Biochemist: What surface does this nanobody cover on its target, the STAS/SEC14 domain-containing protein from Thalassotalea litorea?

Target: MESIKSNNAIYELHENYVIAKYFEGSDPGLQEAIFIYRFLAEKYTSDFGWISDRVNSYSSHPEFIHNLLEDFSNFKCIAWVTYKDSLKTRISPLPGFLPKRIKTSSFHSLPEAVAWTQTILSKSSD

Starting nanobody: DVQLVESGGGVVQPGGSLRLSCVASGYTSEILVMGWYRQAPGKEREKVAHIVLGGSPHYADSAKGRFTISRDESKNTVYLQMNSLRPEDTAAYYCRARTERGFHQYWGQGTLVTVSS

Folding the sequences together gives this model.
Amino acid sequence: MESIKSNNAIYELHENYVIAKYFEGSDPGLQEAIFIYRFLAEKYTSDFGWISDRVNSYSSHPEFIHNLLEDFSNFKCIAWVTYKDSLKTRISPLPGFLPKRIKTSSFHSLPEAVAWTQTILSKSSD
Amino acid sequence: DVQLVESGGGVVQPGGSLRLSCVASGYTSEILVMGWYRQAPGKEREKVAHIVLGGSPHYADSAKGRFTISRDESKNTVYLQMNSLRPEDTAAYYCRARTERGFHQYWGQGTLVTVSS
Repeated sequence: MESIKSNNAIYELHENYVIAKYFEGSDPGLQEAIFIYRFLAEKYTSDFGWISDRVNSYSSHPEFIHNLLEDFSNFKCIAWVTYKDSLKTRISPLPGFLPKRIKTSSFHSLPEAVAWTQTILSKSSD
Repeated sequence: DVQLVESGGGVVQPGGSLRLSCVASGYTSEILVMGWYRQAPGKEREKVAHIVLGGSPHYADSAKGRFTISRDESKNTVYLQMNSLRPEDTAAYYCRARTERGFHQYWGQGTLVTVSS
């Protein structure tokens, strides 16, 4: 597992999924997509998944996620990990901006998100 | 302003081959990805293949095994070698690129590929 850090997040690059651990209060946008782009290109030659950890519900990633999905056809699924009792945080998927091929789900724990991601990727290994 | 100029389209019999080229010019930052889309009459534009700077090529299912994309990064030129062509490959083929600065997308004017007897 390889880790890289931006001004917005720590990314853990696992064999077939990346965990984006966003810093509190960060609002990653287009510059974040540019930052992570080359790392994804170099690391992931086969299908991979994305796990957004601790995403602020008021911080949408439409440009960030959308731009990556367009260039990475092997980007297959997105999991969001949210805090159960955070009334100040609201996470919603961006269904209007995501291609239908992308599987999405939300979880209250990282282990659940990882397990789901591995399940999705094992079904798309063909 | 980035310009993409395609070449290599034409008319070919089924089972034939064509090689498409796309040359980028006018860029002021690195070109992160170059690739090919196609649009047949009455159909939506679909991805065929693309290649990310320093990365591996990606193919749509319809292209896998028959088409090969390659990129000359020193000249910012992308090629699509199309083998075993079928009538359903008939389409306008468009070059696409995305630049690092501004993350902008650019499209060529297209080159026509016709596969018919």

Structural biologist: A mostly helical patch: hydrophobic Leu30, Ile34, Tyr37 and Ala41, basic Arg38, polar Asn67, and acidic Glu70 and Asp71, bordered by loops. Numbering is sequential along each chain. All structures and binding effects here are predictions, not experimental findings.

Biochemist: The binder's CDR3 Arg98 forms salt bridges with target Glu70 and Asp71 and hydrogen-bonds to Asn67. Is R98S an upgrade?

Structural biologist: No, a predicted downgrade, with no reliable pose. Serine probably lacks the reach and charge this acidic pair needs.

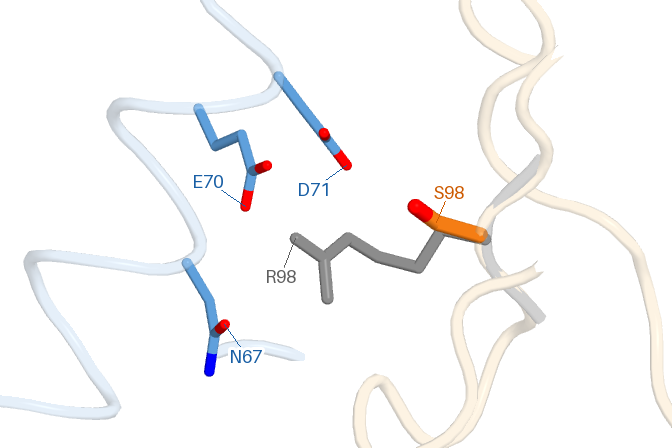
R98S overlaid on the earlier pose near target Asn67, Glu70 and Asp71, with the old side chain gray, the new orange and target residues blue. Here and below, any dashes link polar atoms that lie close in one sampled model; some don't hold up in repeat predictions, and the text doesn't count them.

Biochemist: Gln105, also in CDR3, hydrogen-bonds to target Glu70. Can Q105S out-bind the best design so far?

Structural biologist: No, it is predicted to fall short. Its placement is uncertain, perhaps because serine cannot reach the glutamate.

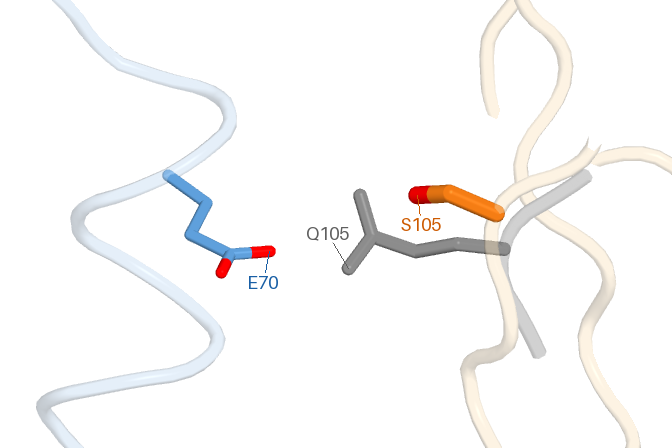
Q105S beside target Glu70.

Biochemist: CDR2's Leu53 grazes target Arg38 and Ala41. If I introduce L53K, does binding go down?

Structural biologist: Yes, predicted binding drops, and no dependable pose emerges. Lysine may be repelled by Arg38.

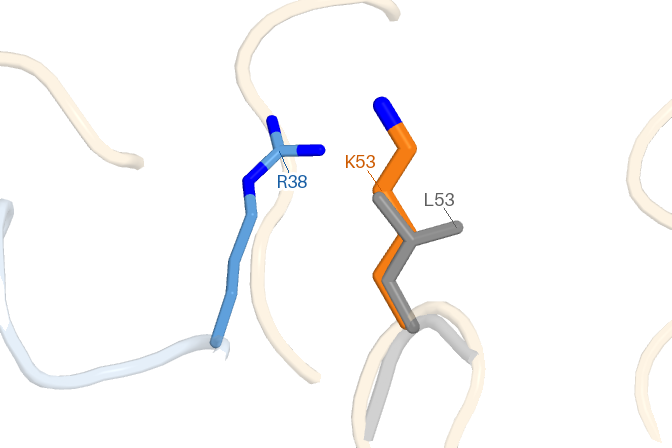
L53K overlaid on the earlier pose near target Arg38.

Biochemist: CDR2's Gly55 just brushes target Ala41. Would G55N make binding worse or better?

Structural biologist: Far better, in the prediction, so we keep it. Asn55 makes no lasting contact, so any effect is probably indirect. The binder's framework Tyr37 gains a hydrogen bond to target Glu70, and its His58 one to target Ser73. Binder Leu53 settles against target Ala41, while binder Ser56 leaves target Thr45.

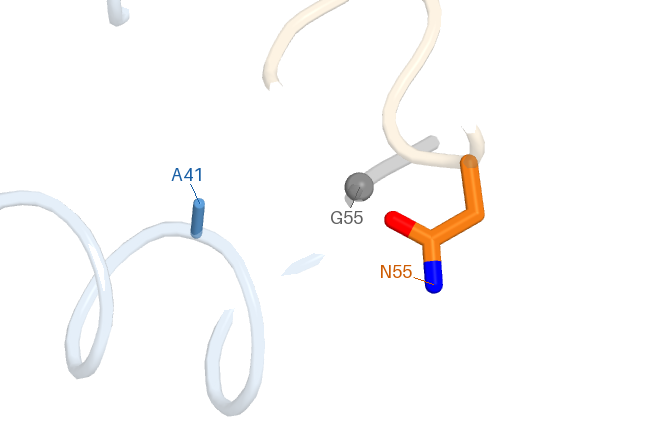
G55N near target Ala41.

Biochemist: CDR3's Arg96 now pairs with target Glu70 and Asp71. With R96L, which way would binding move?

Structural biologist: Downward, most likely. Leu96 finds no stable partner, and the bond from binder Tyr37 to target Glu70 disappears. The acidic patch seems to want positive charge here too.

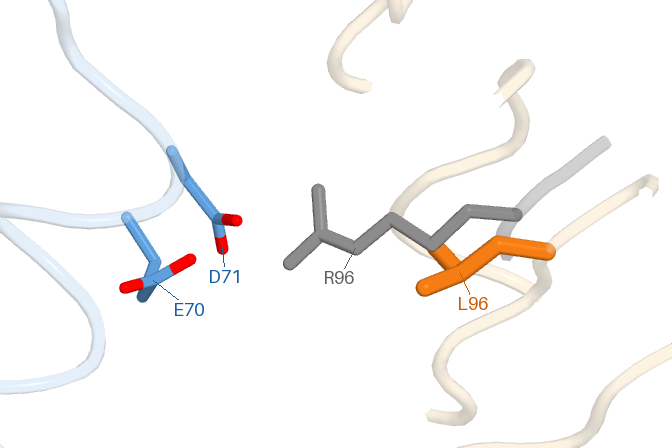
R96L beside target Glu70 and Asp71.

Biochemist: CDR2's Val52 rests against target Tyr37 and Phe72. Is V52I an upgrade?

Structural biologist: Yes, a predicted upgrade, and it carries forward. Isoleucine keeps those contacts and reaches target Asp71, its extra carbon plausibly filling spare room.

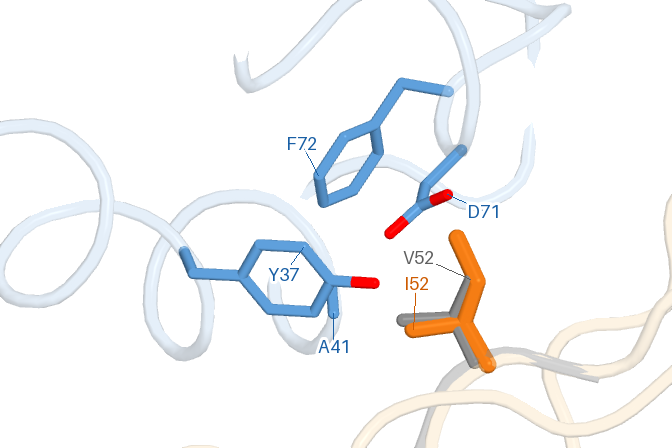
V52I among target Tyr37, Ala41, Asp71 and Phe72.

Biochemist: CDR2's Ser56 skims target Ala41. Can S56T out-bind the best design so far?

Structural biologist: No, they tie in the prediction, so serine stays. Threonine meets target Thr45, and the hydrogen bond to target Ser73 passes from binder His58 to binder Lys47, apparently an even trade.

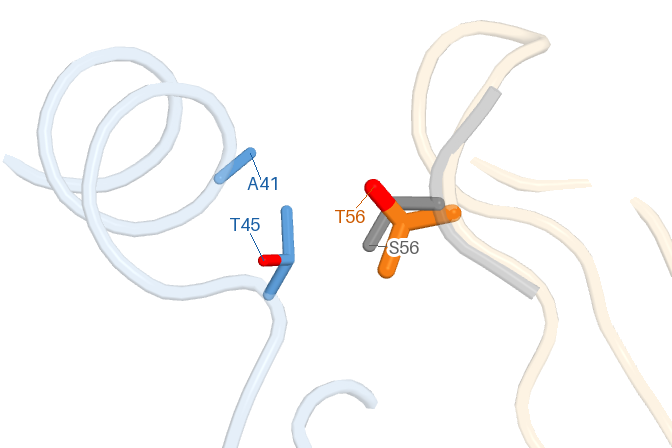
S56T near target Ala41 and Thr45.

Biochemist: CDR1's Val33 lightly touches target Tyr37 and Asp71. In CDR3, Glu100 pairs with target Arg38, and Phe103 lies against target Leu30, Ile34, Tyr37 and Asn67. If I introduce V33R+E100R+F103L, does binding go down?

Structural biologist: Yes, predicted binding drops sharply, leaving no credible pose. Arg100 could repel target Arg38 and leucine offers less surface than phenylalanine, but their effects cannot be separated from Arg33's.

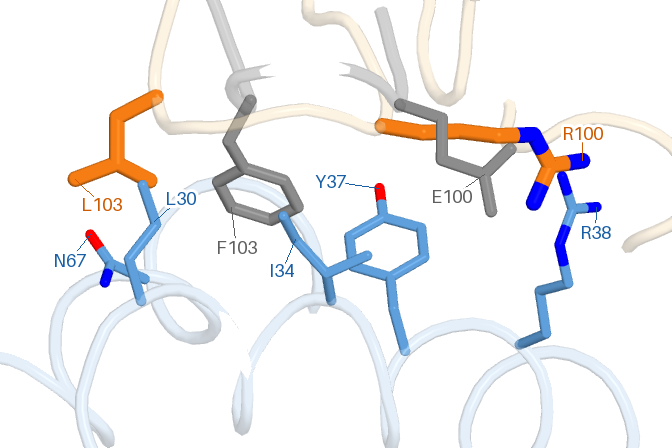
F103L and E100R overlaid on the earlier pose near target Leu30, Ile34, Tyr37, Arg38 and Asn67.

Biochemist: Binder Ile52 contacts target Tyr37, Asp71 and Phe72. Would I52S be worse or better?

Structural biologist: Far worse, by prediction, with the pose unresolved. Small, polar serine presumably cannot fill the space by those aromatic rings as valine and isoleucine do.

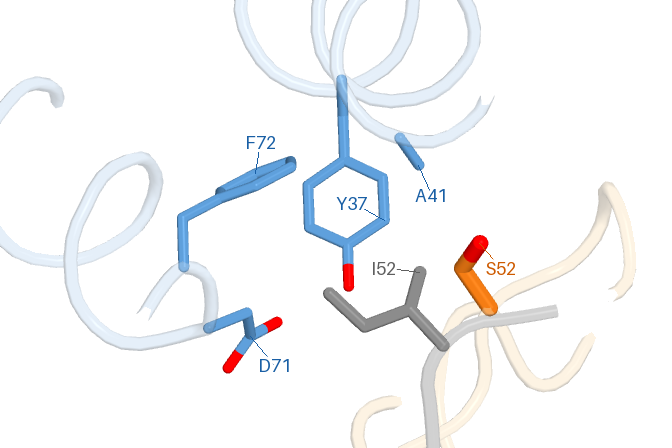
I52S among target Tyr37, Ala41, Asp71 and Phe72.

Biochemist: CDR1's Leu32 leans on target Tyr37, CDR2's Leu53 on target Ala41, and CDR3's Gly102 grazes target Leu30. Where would L32S+L53F+G102I take binding?

Structural biologist: Steeply downward, most likely, and the docking is uncertain. Serine may forfeit packing while the larger residues crowd the interface, but no single substitution can be blamed.

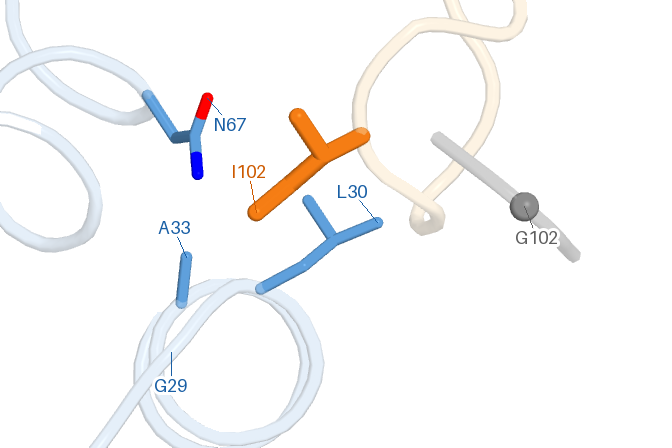
G102I overlaid on the earlier pose near target Gly29, Leu30, Ala33 and Asn67.

Biochemist: Back to binder Phe103, against target Leu30, Ile34, Tyr37 and Asn67. Is F103M an upgrade?

Structural biologist: No, a predicted downgrade. Methionine keeps the hydrophobic partners but loses Asn67. A flexible chain probably covers this patch less well than a flat ring.

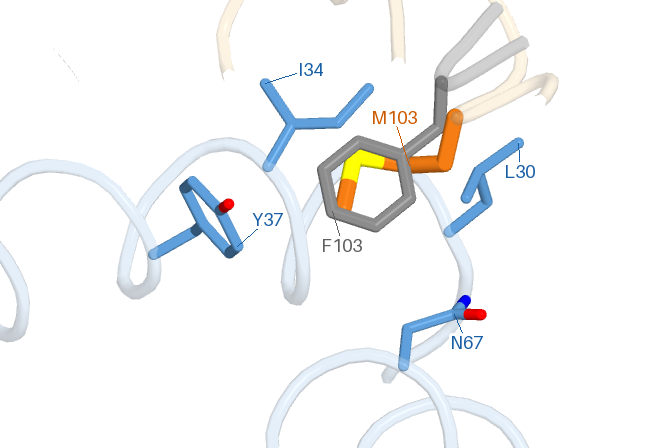
F103M among target Leu30, Ile34, Tyr37 and Asn67.

Biochemist: Binder Ser56 still only brushes target Ala41. Can S56Y out-bind the best design so far?

Structural biologist: No, it is predicted to fall far short. Tyrosine lands on target Ile34 and Arg38, while binder Glu100, Leu53 and His58 lose their respective links to target Arg38, Ala41 and Ser73. The bulky ring seems to shift the binder, whereas threonine fits.

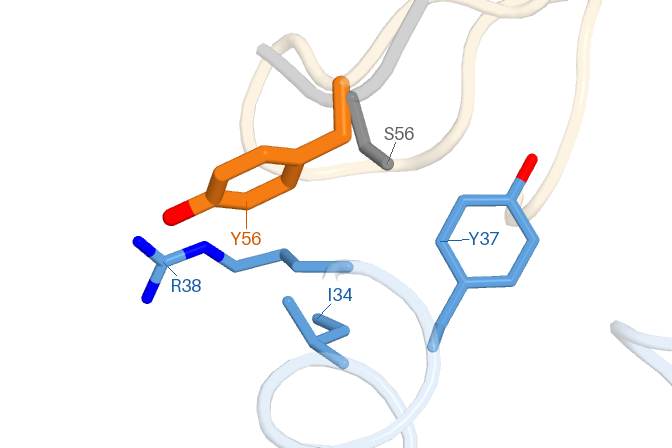
S56Y near target Ile34, Tyr37 and Arg38, with the old binder overlaid on the new pose.

Biochemist: CDR1's Glu30 pairs with target Arg38, Val33 skims target Tyr37 and Asp71, and Phe103 covers the hydrophobic patch. If I introduce E30H+V33S+F103Y, does binding go down?

Structural biologist: Yes, predicted binding falls a long way. Ser33 hydrogen-bonds to target Asp71, but His30 has no stable partner. Tyr103 leaves target Ile34 and Tyr37 and bonds to the target's Phe64 backbone, and binder Arg96 loses target Glu70. Lost charge pairs and the displaced ring may both contribute.

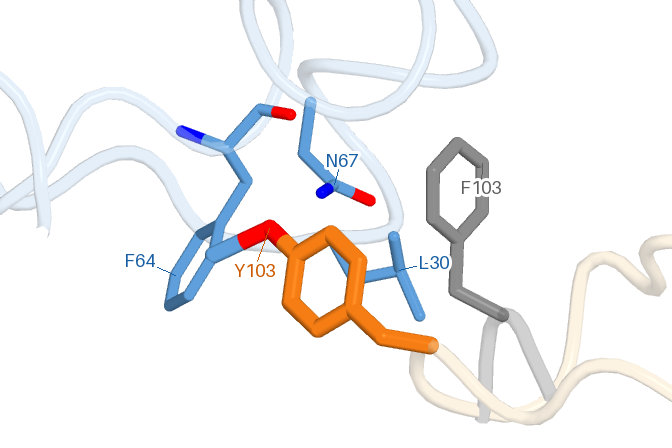
F103Y near target Leu30, Phe64 and Asn67, with the old binder overlaid on the new pose.

Biochemist: Would F103V alone, replacing the ring on target Leu30, Ile34, Tyr37 and Asn67, be worse or better?

Structural biologist: Far worse, as modelled. Valine makes no sustained contact, and binder Lys47, Arg96 and Arg98 lose their bonds to target Glu70. It is probably too short to anchor the loop.

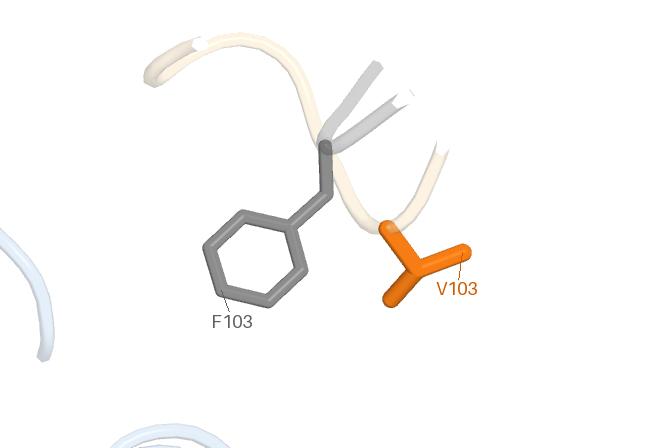
F103V, with the old binder overlaid on the new pose and no target residue close enough to draw.

Biochemist: Binder Val33 grazes target Tyr37 and Asp71, and Ser56 target Ala41. CDR2's His58 touches target Phe72 and Asn74 and hydrogen-bonds to Ser73. Which way would V33M+S56T+H58F move binding?

Structural biologist: Upward, most likely, and all three stay. Met33 presses on target Asp71, Phe58 lies against target Ser73 and Asn74, and Thr56 brushes target Thr45. Binder Arg96 loses its salt bridge to Asp71, and binder Ile52 and Leu53 shed some packing. Since S56T alone ties, the new packing at 33 or 58 may be responsible, though neither is isolated.

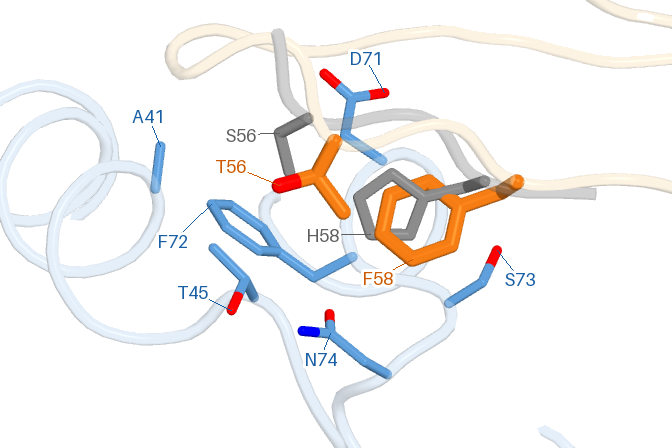
H58F and S56T near target Ala41, Thr45, Asp71, Phe72, Ser73 and Asn74.

Biochemist: Binder Asn55 has no lasting target contact. Is N55G an upgrade?

Structural biologist: No, more of a predicted sidegrade, so asparagine stays. Glycine makes no lasting contact either. The contacts do not explain why this position matters earlier but not here.

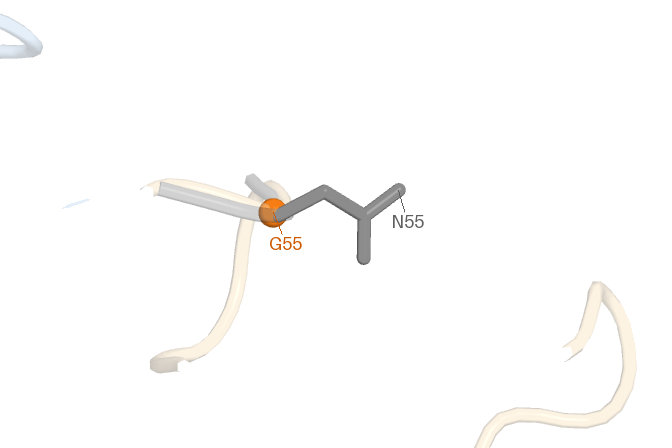
N55G, with no target residue close enough to draw.

Biochemist: Which design is best overall?

Structural biologist: V33M+V52I+G55N+S56T+H58F, with a confidently modelled interface and far better predicted binding than the start.

Final nanobody: DVQLVESGGGVVQPGGSLRLSCVASGYTSEILMMGWYRQAPGKEREKVAHIILGNTPFYADSAKGRFTISRDESKNTVYLQMNSLRPEDTAAYYCRARTERGFHQYWGQGTLVTVSS

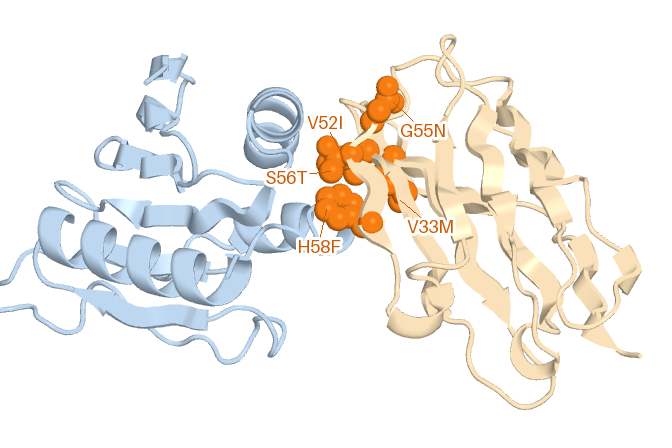
The final complex, with the target pale blue, the binder pale orange and changed side chains as orange spheres.

Biochemist: What does this target want from a binder?

Structural biologist: The predictions favor binder arginines at 96 and 98 facing target Glu70 and Asp71, phenylalanine at 103 over target Leu30, Ile34 and Tyr37, and isoleucine at 52 beside target Phe72. They also favor keeping Gln105 and, on evidence from combined substitutions only, glutamates at 30 and 100 facing target Arg38, plus methionine at 33 and phenylalanine at 58. They disfavor positive charge near Arg38, a bulky ring at 56, shrinking 52 or 103, and removing the charges that meet the acidic pair.